# Editing a minibinder against an Exophiala isochorismatase-like protein

A tyrosine, aromatic but tipped with a hydroxyl, sits in a helix of the target, an isochorismatase-like domain-containing protein from Exophiala. The design edited against it was a 66-residue helical minibinder. All structures and binding effects described here were computed, not measured.

Target sequence: MSAPGSITSSAGTPTALLLIDIQVGLNTSHGLFGTERSTPKFEENIKSLLSAVRKYNDTSSTSWPITIFHIFHKSLNPESPLYPDSSRHPGGVEFQPCAQPIESSQHEIVFSKSTNSAFINTPLESYIRSKGIKQLIIAGLVTDHCVSTSTRMAKDLAVVEPEKLFIVSDATGTFNRGGFDAETVHRVNLASLRGEFANVVTTEEVLSGLINLH

Starting binder: MSDDDRREEIRRQLAHYERLERAFVRQMAEARKEGRPLRRARQLEALRESLAYARAKIAELRAKLR

Here is the predicted structure of the unmutated complex.
Amino acid sequence: MSAPGSITSSAGTPTALLLIDIQVGLNTSHGLFGTERSTPKFEENIKSLLSAVRKYNDTSSTSWPITIFHIFHKSLNPESPLYPDSSRHPGGVEFQPCAQPIESSQHEIVFSKSTNSAFINTPLESYIRSKGIKQLIIAGLVTDHCVSTSTRMAKDLAVVEPEKLFIVSDATGTFNRGGFDAETVHRVNLASLRGEFANVVTTEEVLSGLINLH
Amino acid sequence: MSDDDRREEIRRQLAHYERLERAFVRQMAEARKEGRPLRRARQLEALRESLAYARAKIAELRAKLR
Repeated sequence: MSAPGSITSSAGTPTALLLIDIQVGLNTSHGLFGTERSTPKFEENIKSLLSAVRKYNDTSSTSWPITIFHIFHKSLNPESPLYPDSSRHPGGVEFQPCAQPIESSQHEIVFSKSTNSAFINTPLESYIRSKGIKQLIIAGLVTDHCVSTSTRMAKDLAVVEPEKLFIVSDATGTFNRGGFDAETVHRVNLASLRGEFANVVTTEEVLSGLINLH
Repeated sequence: MSDDDRREEIRRQLAHYERLERAFVRQMAEARKEGRPLRRARQLEALRESLAYARAKIAELRAKLR
């Protein structure tokens, strides 16, 4: 089947939401990536995704709760705002308020990474396979680095069928890069991913298709 | 596909899971240092499951190369 992918209700398809690098130091760092970000509703859309998934998961007797992967970057460079315990950038490694994990939830899993891909030297692939997850929805930061690399690796590793791999365009974002404005960088990178690596969807399409919100 | 191509694919997969196994062992030691007890327990559970999966894949792939 080579038809374009569409999101399937989680009630029939074990699903994960992969949130990449939604961290204080990446979005609010002074000078590292700048303050000119694509995707003005990024935080609002992340909140909407998490709220809806959490409400769905709290419904008693659901057979197919949605796994939420909270991936954070733990830089090995002491000068990075994403270096743990940095005195220079206190709190930079922490999740943004819009993406705080619920520690008591059985469905919210936190992994760290020190490379661009969420799959390199992390339990992510093995967890997806062992839990029988068949649909993967990717959001987070930044479109042209960690999100792009992780999306491309998810496709190459075949962690799910191609029609069940999604990137959320309005819950993904990036910054000015190489003389190009953030919106251009974002759109070009989504275009390069679309079809070959992942299906591109909006937050609204995820909520309507994944969680019984129609 | 030739037998050499199939064996090379198996070797590539084996190397992949062997890298993951080593990483998971290191990450379990790091996860034990997490001060938030519910996060620590969740991380260790996930790592144990992933390590068991990787080890099973390694054994399967090694058997295919014998």

## Step 1: R39F

R39F, in the binder's second helix, underperformed the starting design in silico. It traded a positive charge for an aromatic ring. Neither design had a reliable binding pose, so no contact could explain the drop.

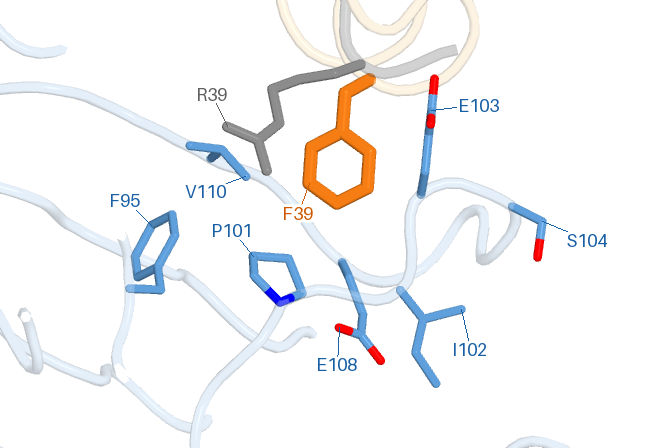
R39F near target Phe95, Glu103 and Val110, with the old side chain gray, the new one orange and target residues blue. In every panel, a dashed line is a polar contact in that particular model; the text goes by what most predictions agree on, which may be fewer bonds.

## Step 2: S50H

Further along that helix, S50H also underperformed. An imidazole ring replaced a small hydroxyl side chain, and the binder's placement remained uncertain.

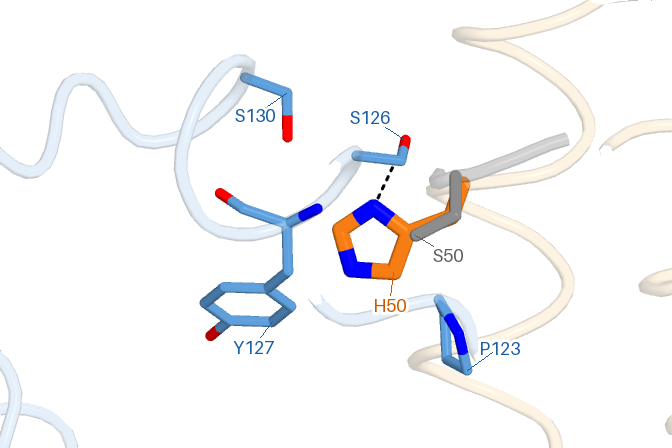
S50H with target Pro123, Ser126, Tyr127 and Ser130.

## Step 3: R39M

R39M underperformed the start. Methionine kept much of arginine's length and flexibility without the charge, but the model again offered no trustworthy interface to interpret.

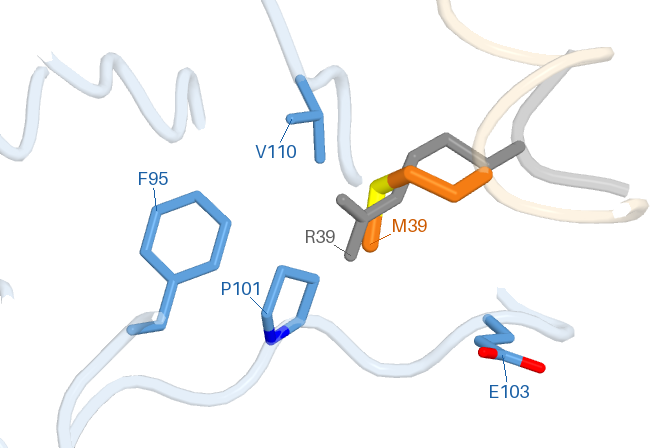
R39M beside target Phe95, Pro101, Glu103 and Val110.

## Step 4: R42H

With R42H, the binder underperformed in silico. This second-helix side chain became shorter and mostly neutral, while the pose stayed unresolved.

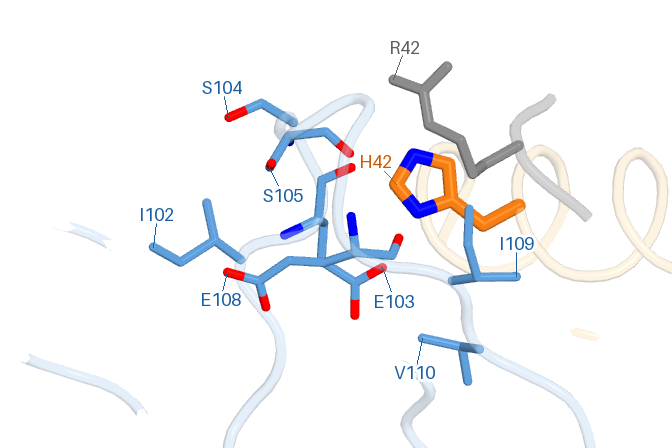
R42H near target Glu103, Ser104, Glu108 and Ile109.

## Step 5: S50M

S50M underperformed as well. A longer, nonpolar side chain did not settle the binder on the target, and the starting design remained the current lead.

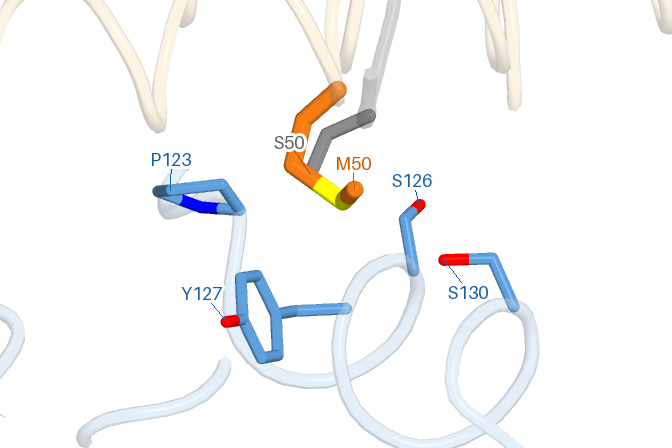
S50M among target Pro123, Ser126, Tyr127 and Ser130.

## Step 6: F24H

F24H, in the first helix, outperformed the start in silico and became the current lead. A credible pose emerged, with binder His24 resting against Pro123 in a target loop. Histidine kept a flat ring for packing on proline while adding polar nitrogens, which may have suited a spot bordered by threonine and serine.

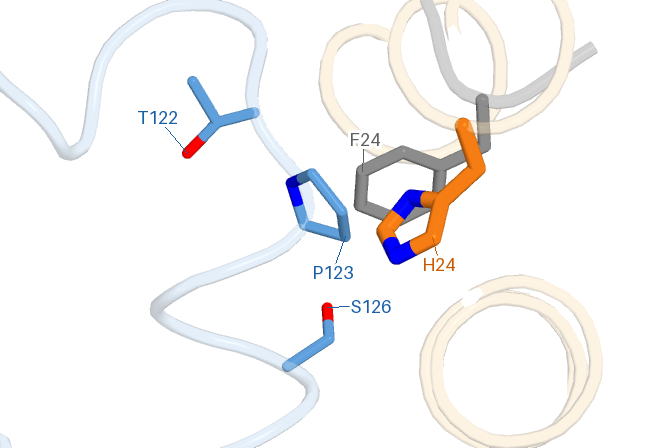
F24H next to target Thr122, Pro123 and Ser126.

## Step 7: Q43R

Q43R, in the second helix, underperformed the current lead. Glutamine and arginine both packed against the target's strand residue Val110. Binder Glu30 gained a hydrogen bond to target Ser112, while binder Glu49 lost its packing on target Lys131. A longer, charged side chain may have fitted poorly beside valine, though the contacts did not settle the cause.

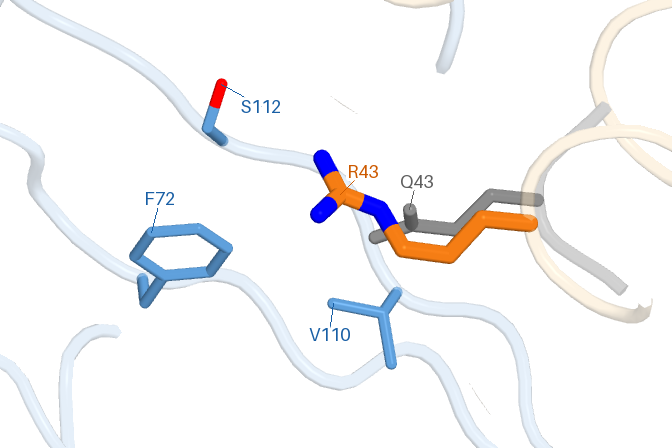
Q43R with target Phe72, Val110 and Ser112.

## Step 8: A46Q

The second-helix edit A46Q underperformed in silico. Glutamine touched the same target residues as alanine, Ile109 and Tyr127, placing a polar amide against a largely hydrophobic patch. Binder Arg36 lost its salt bridge to target Glu94, and binder Leu38 and Glu49 came off target Glu103 and Lys131, respectively, suggesting that the helix had shifted.

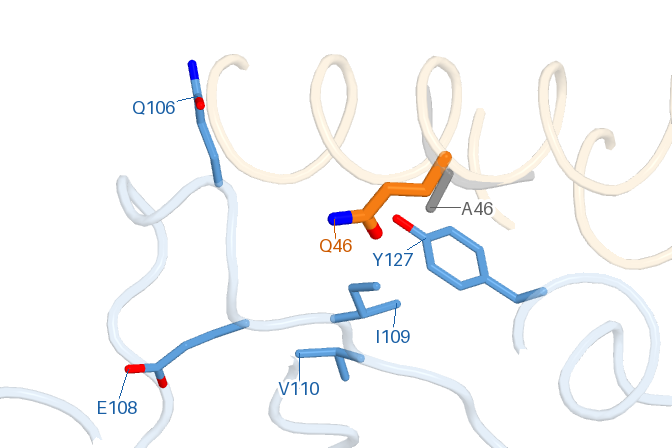
A46Q near target Ile109, Val110 and Tyr127.

## Step 9: R39G

R39G performed about level with the current lead and was not kept. Binder Arg39 had packed on target Glu103 and formed a salt bridge with it, whereas glycine only grazed it. Other contacts went too, including binder Arg36's salt bridge, but binder Leu47 reached target Phe111 and binder Ser50 hydrogen-bonded to the target's Tyr127 backbone. Either the gains offset the losses or the Glu103 salt bridge contributed little.

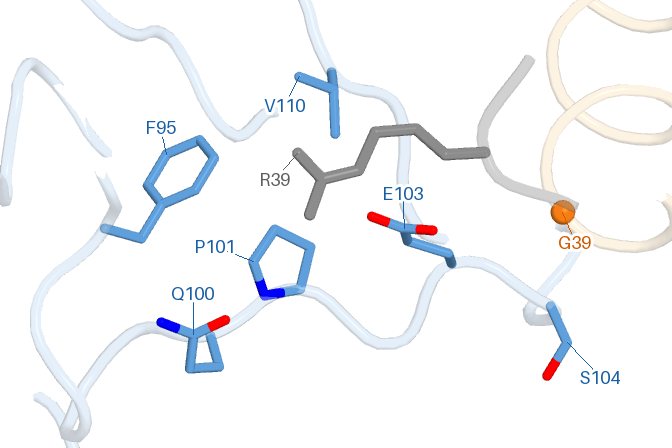
R39G alongside target Phe95, Glu103 and Val110.

## Step 10: A46Y

A46Y roughly matched the current lead in silico and was set aside. Tyrosine kept alanine's contacts with target Ile109 and Tyr127 and added Phe111. Binder His24 gained a hydrogen bond to target Ser126, but binder Gln27 lost one to the target's Ser112 backbone. The patch apparently tolerated a large ring without rewarding it.

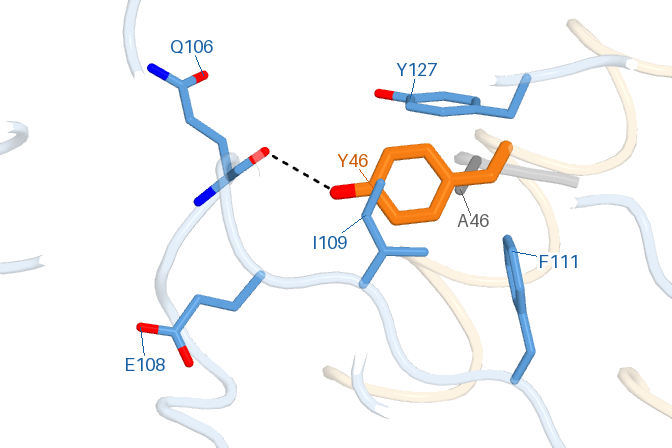
A46Y against target Ile109, Phe111 and Tyr127.

## Step 11: L20N

In the first helix, L20N underperformed. Binder Leu20 had only brushed target Thr122, Glu125 and Ser126, yet with asparagine the pose became unreliable. Such light contacts did not explain this, but asparagine is a poorer helix former and may have disturbed the binder itself.

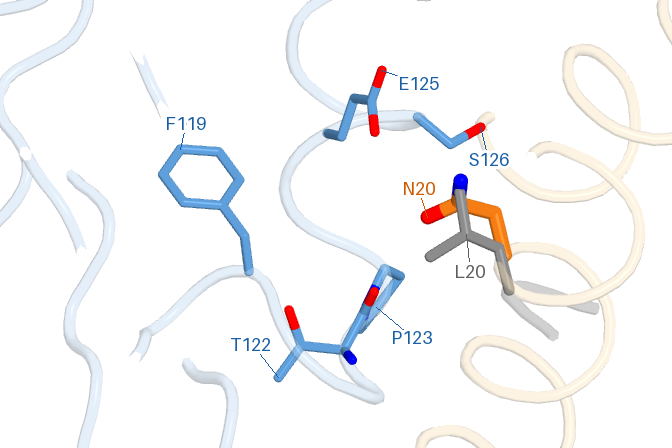
L20N near target Thr122, Pro123, Glu125 and Ser126.

## Step 12: S50E

S50E underperformed the current lead by a wide margin. Binder Ser50 had nestled against Ser126 and Tyr127 on the target helix, and glutamate left no dependable pose. Together with the histidine and methionine results, this suggested little room for larger side chains, with partial burial of a charge as a possible added cost.

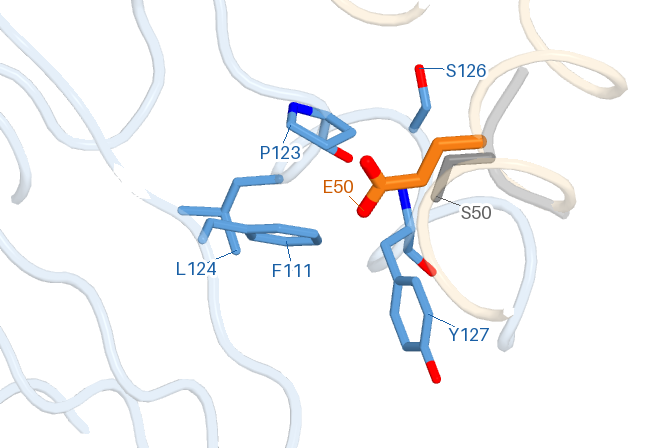
The S50E variant laid onto the earlier design's pose, with target Pro123, Ser126 and Tyr127.

## Step 13: A23S

A23S, in the first helix, strongly outperformed the current lead in silico and replaced it. Alanine had simply packed on the target's loop residue Asn121, whereas serine hydrogen-bonded to it. Binder His24 also gained packing and a hydrogen bond with target Ser126, and binder Gln27 packed on target Thr122. Hydrogen bonds from binder Arg26, Gln27 and Arg42 to target Asn121, Ser112 and Ser104, respectively, were lost.

The same His24 and Gln27 gains had appeared in step 10 without benefit. The likelier explanation was therefore the new hydroxyl, which gave the asparagine's amide a partner while adding little bulk.

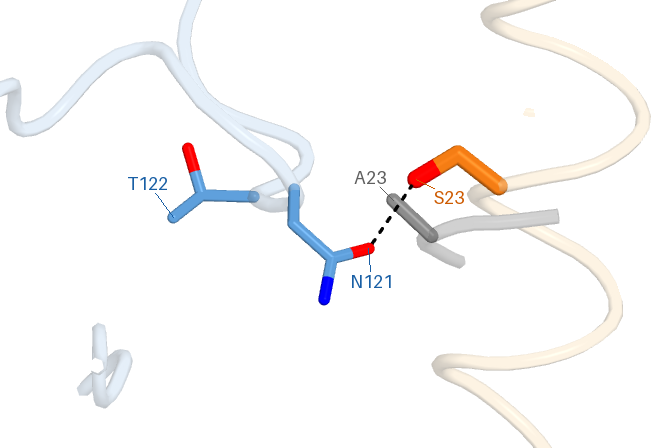
A23S beside target Asn121 and Thr122.

## Step 14: Q27H

One helical turn away, Q27H underperformed badly. Histidine preserved glutamine's hydrogen bond to the target's Asn121 backbone, but its packing moved from Asn121 and Thr122 to Ser112 and Pro123. Although binder Ser23 and Ser50 gained contacts, binder His24 lost its hold on target Ser126 and binder Arg42 left target Ile109. The stiffer ring may have displaced neighbors that flexible glutamine accommodated.

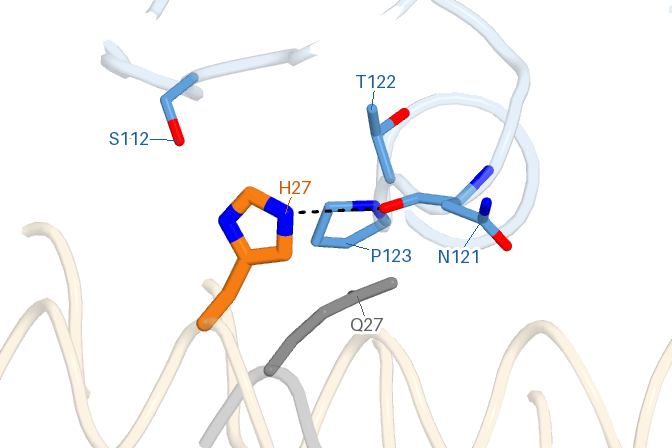
Q27H with target Ser112, Asn121, Thr122 and Pro123.

## Step 15: A46V

A46V outperformed the current lead in silico and was carried forward. In this background, alanine already touched target Ile109, Phe111 and Tyr127, and valine extended that packing to Pro123. Binder Gln43 and Leu47 settled onto target Phe111, and binder Arg26 regained its hydrogen bond to target Asn121, while binder Ser50 lost its hydrogen bonds to the target backbone. A compact, branched, nonpolar side chain seemed to fill this patch better than polar glutamine or bulky tyrosine, though those were tried on an earlier lead.

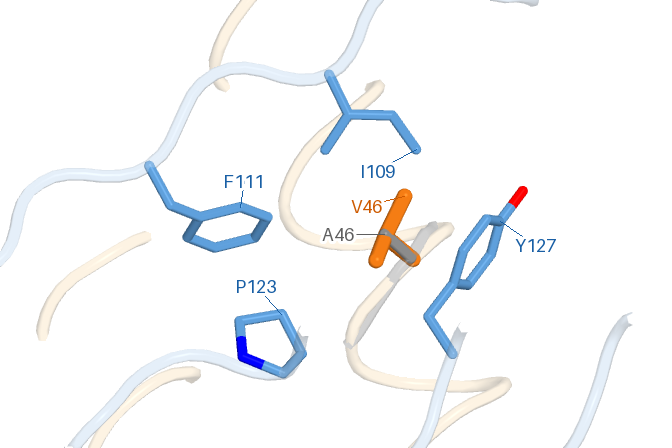
A46V among target Ile109, Phe111, Pro123 and Tyr127.

## Step 16: Y17G

Y17G, in the first helix, underperformed. Tyrosine had made only glancing contact with target Arg129, and glycine made no lasting contact with the target. Binder Gln27 also lost its hydrogen bond to the target's Asn121 backbone. Glycine's flexibility may have loosened the helix that presented it.

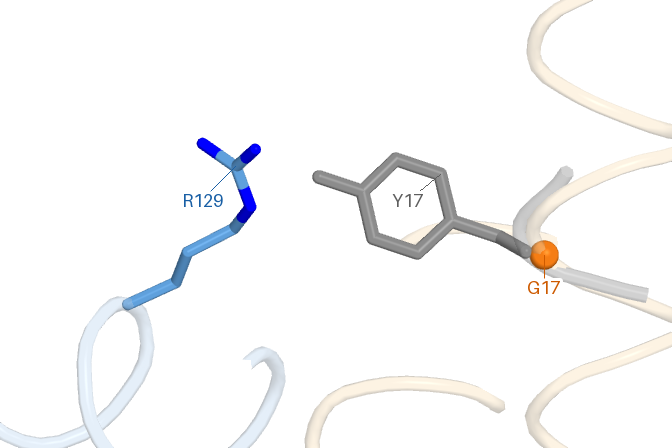
Y17G near target Arg129.

## The best design and what the target favored

The best design carried F24H, A23S and A46V. It far outperformed the start in silico, and its interface was predicted with confidence.

Final binder: MSDDDRREEIRRQLAHYERLERSHVRQMAEARKEGRPLRRARQLEVLRESLAYARAKIAELRAKLR

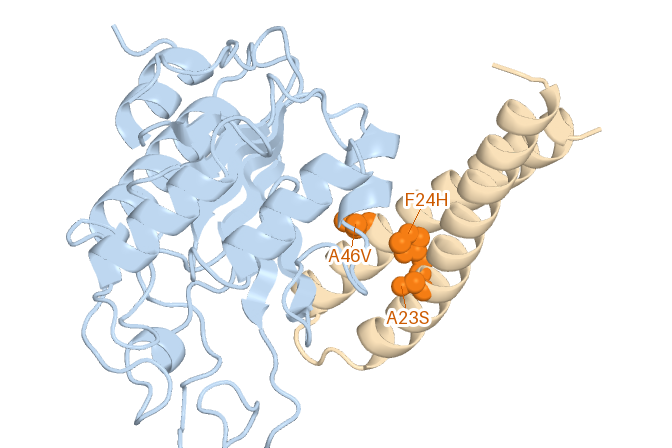
The final complex, with the target pale blue, the binder pale orange and the side chains that differ from the start as orange spheres.

The predictions favored small or flexible polar groups on the first helix, facing the target's loop and adjoining helix. Binder Ser23, Arg26 and Gln27 hydrogen-bonded to target Asn121, and binder His24 combined ring packing on target Pro123 with a hydrogen bond to Ser126.

On the second helix, they favored a compact hydrophobic residue at position 46, against target Ile109, Phe111, Pro123 and Tyr127. Binder Leu47 extended that patch, and binder Gln43 hydrogen-bonded to the target's Val110 backbone.

Around this core, binder His16 met target Glu125, binder Glu49 formed a salt bridge with target Lys131, and binder Tyr53 lay along the target helix, although none was tested by an edit. Binder Arg39 paired with target Glu103 but had proved replaceable by glycine in an earlier lead.

The predictions argued against enlarging binder Ser50, especially to glutamate, and against histidine at 27, arginine at 43 or glutamine at 46. They also disfavored weak helix formers at positions 17 and 20, even though the original residues there made only light contact with the target.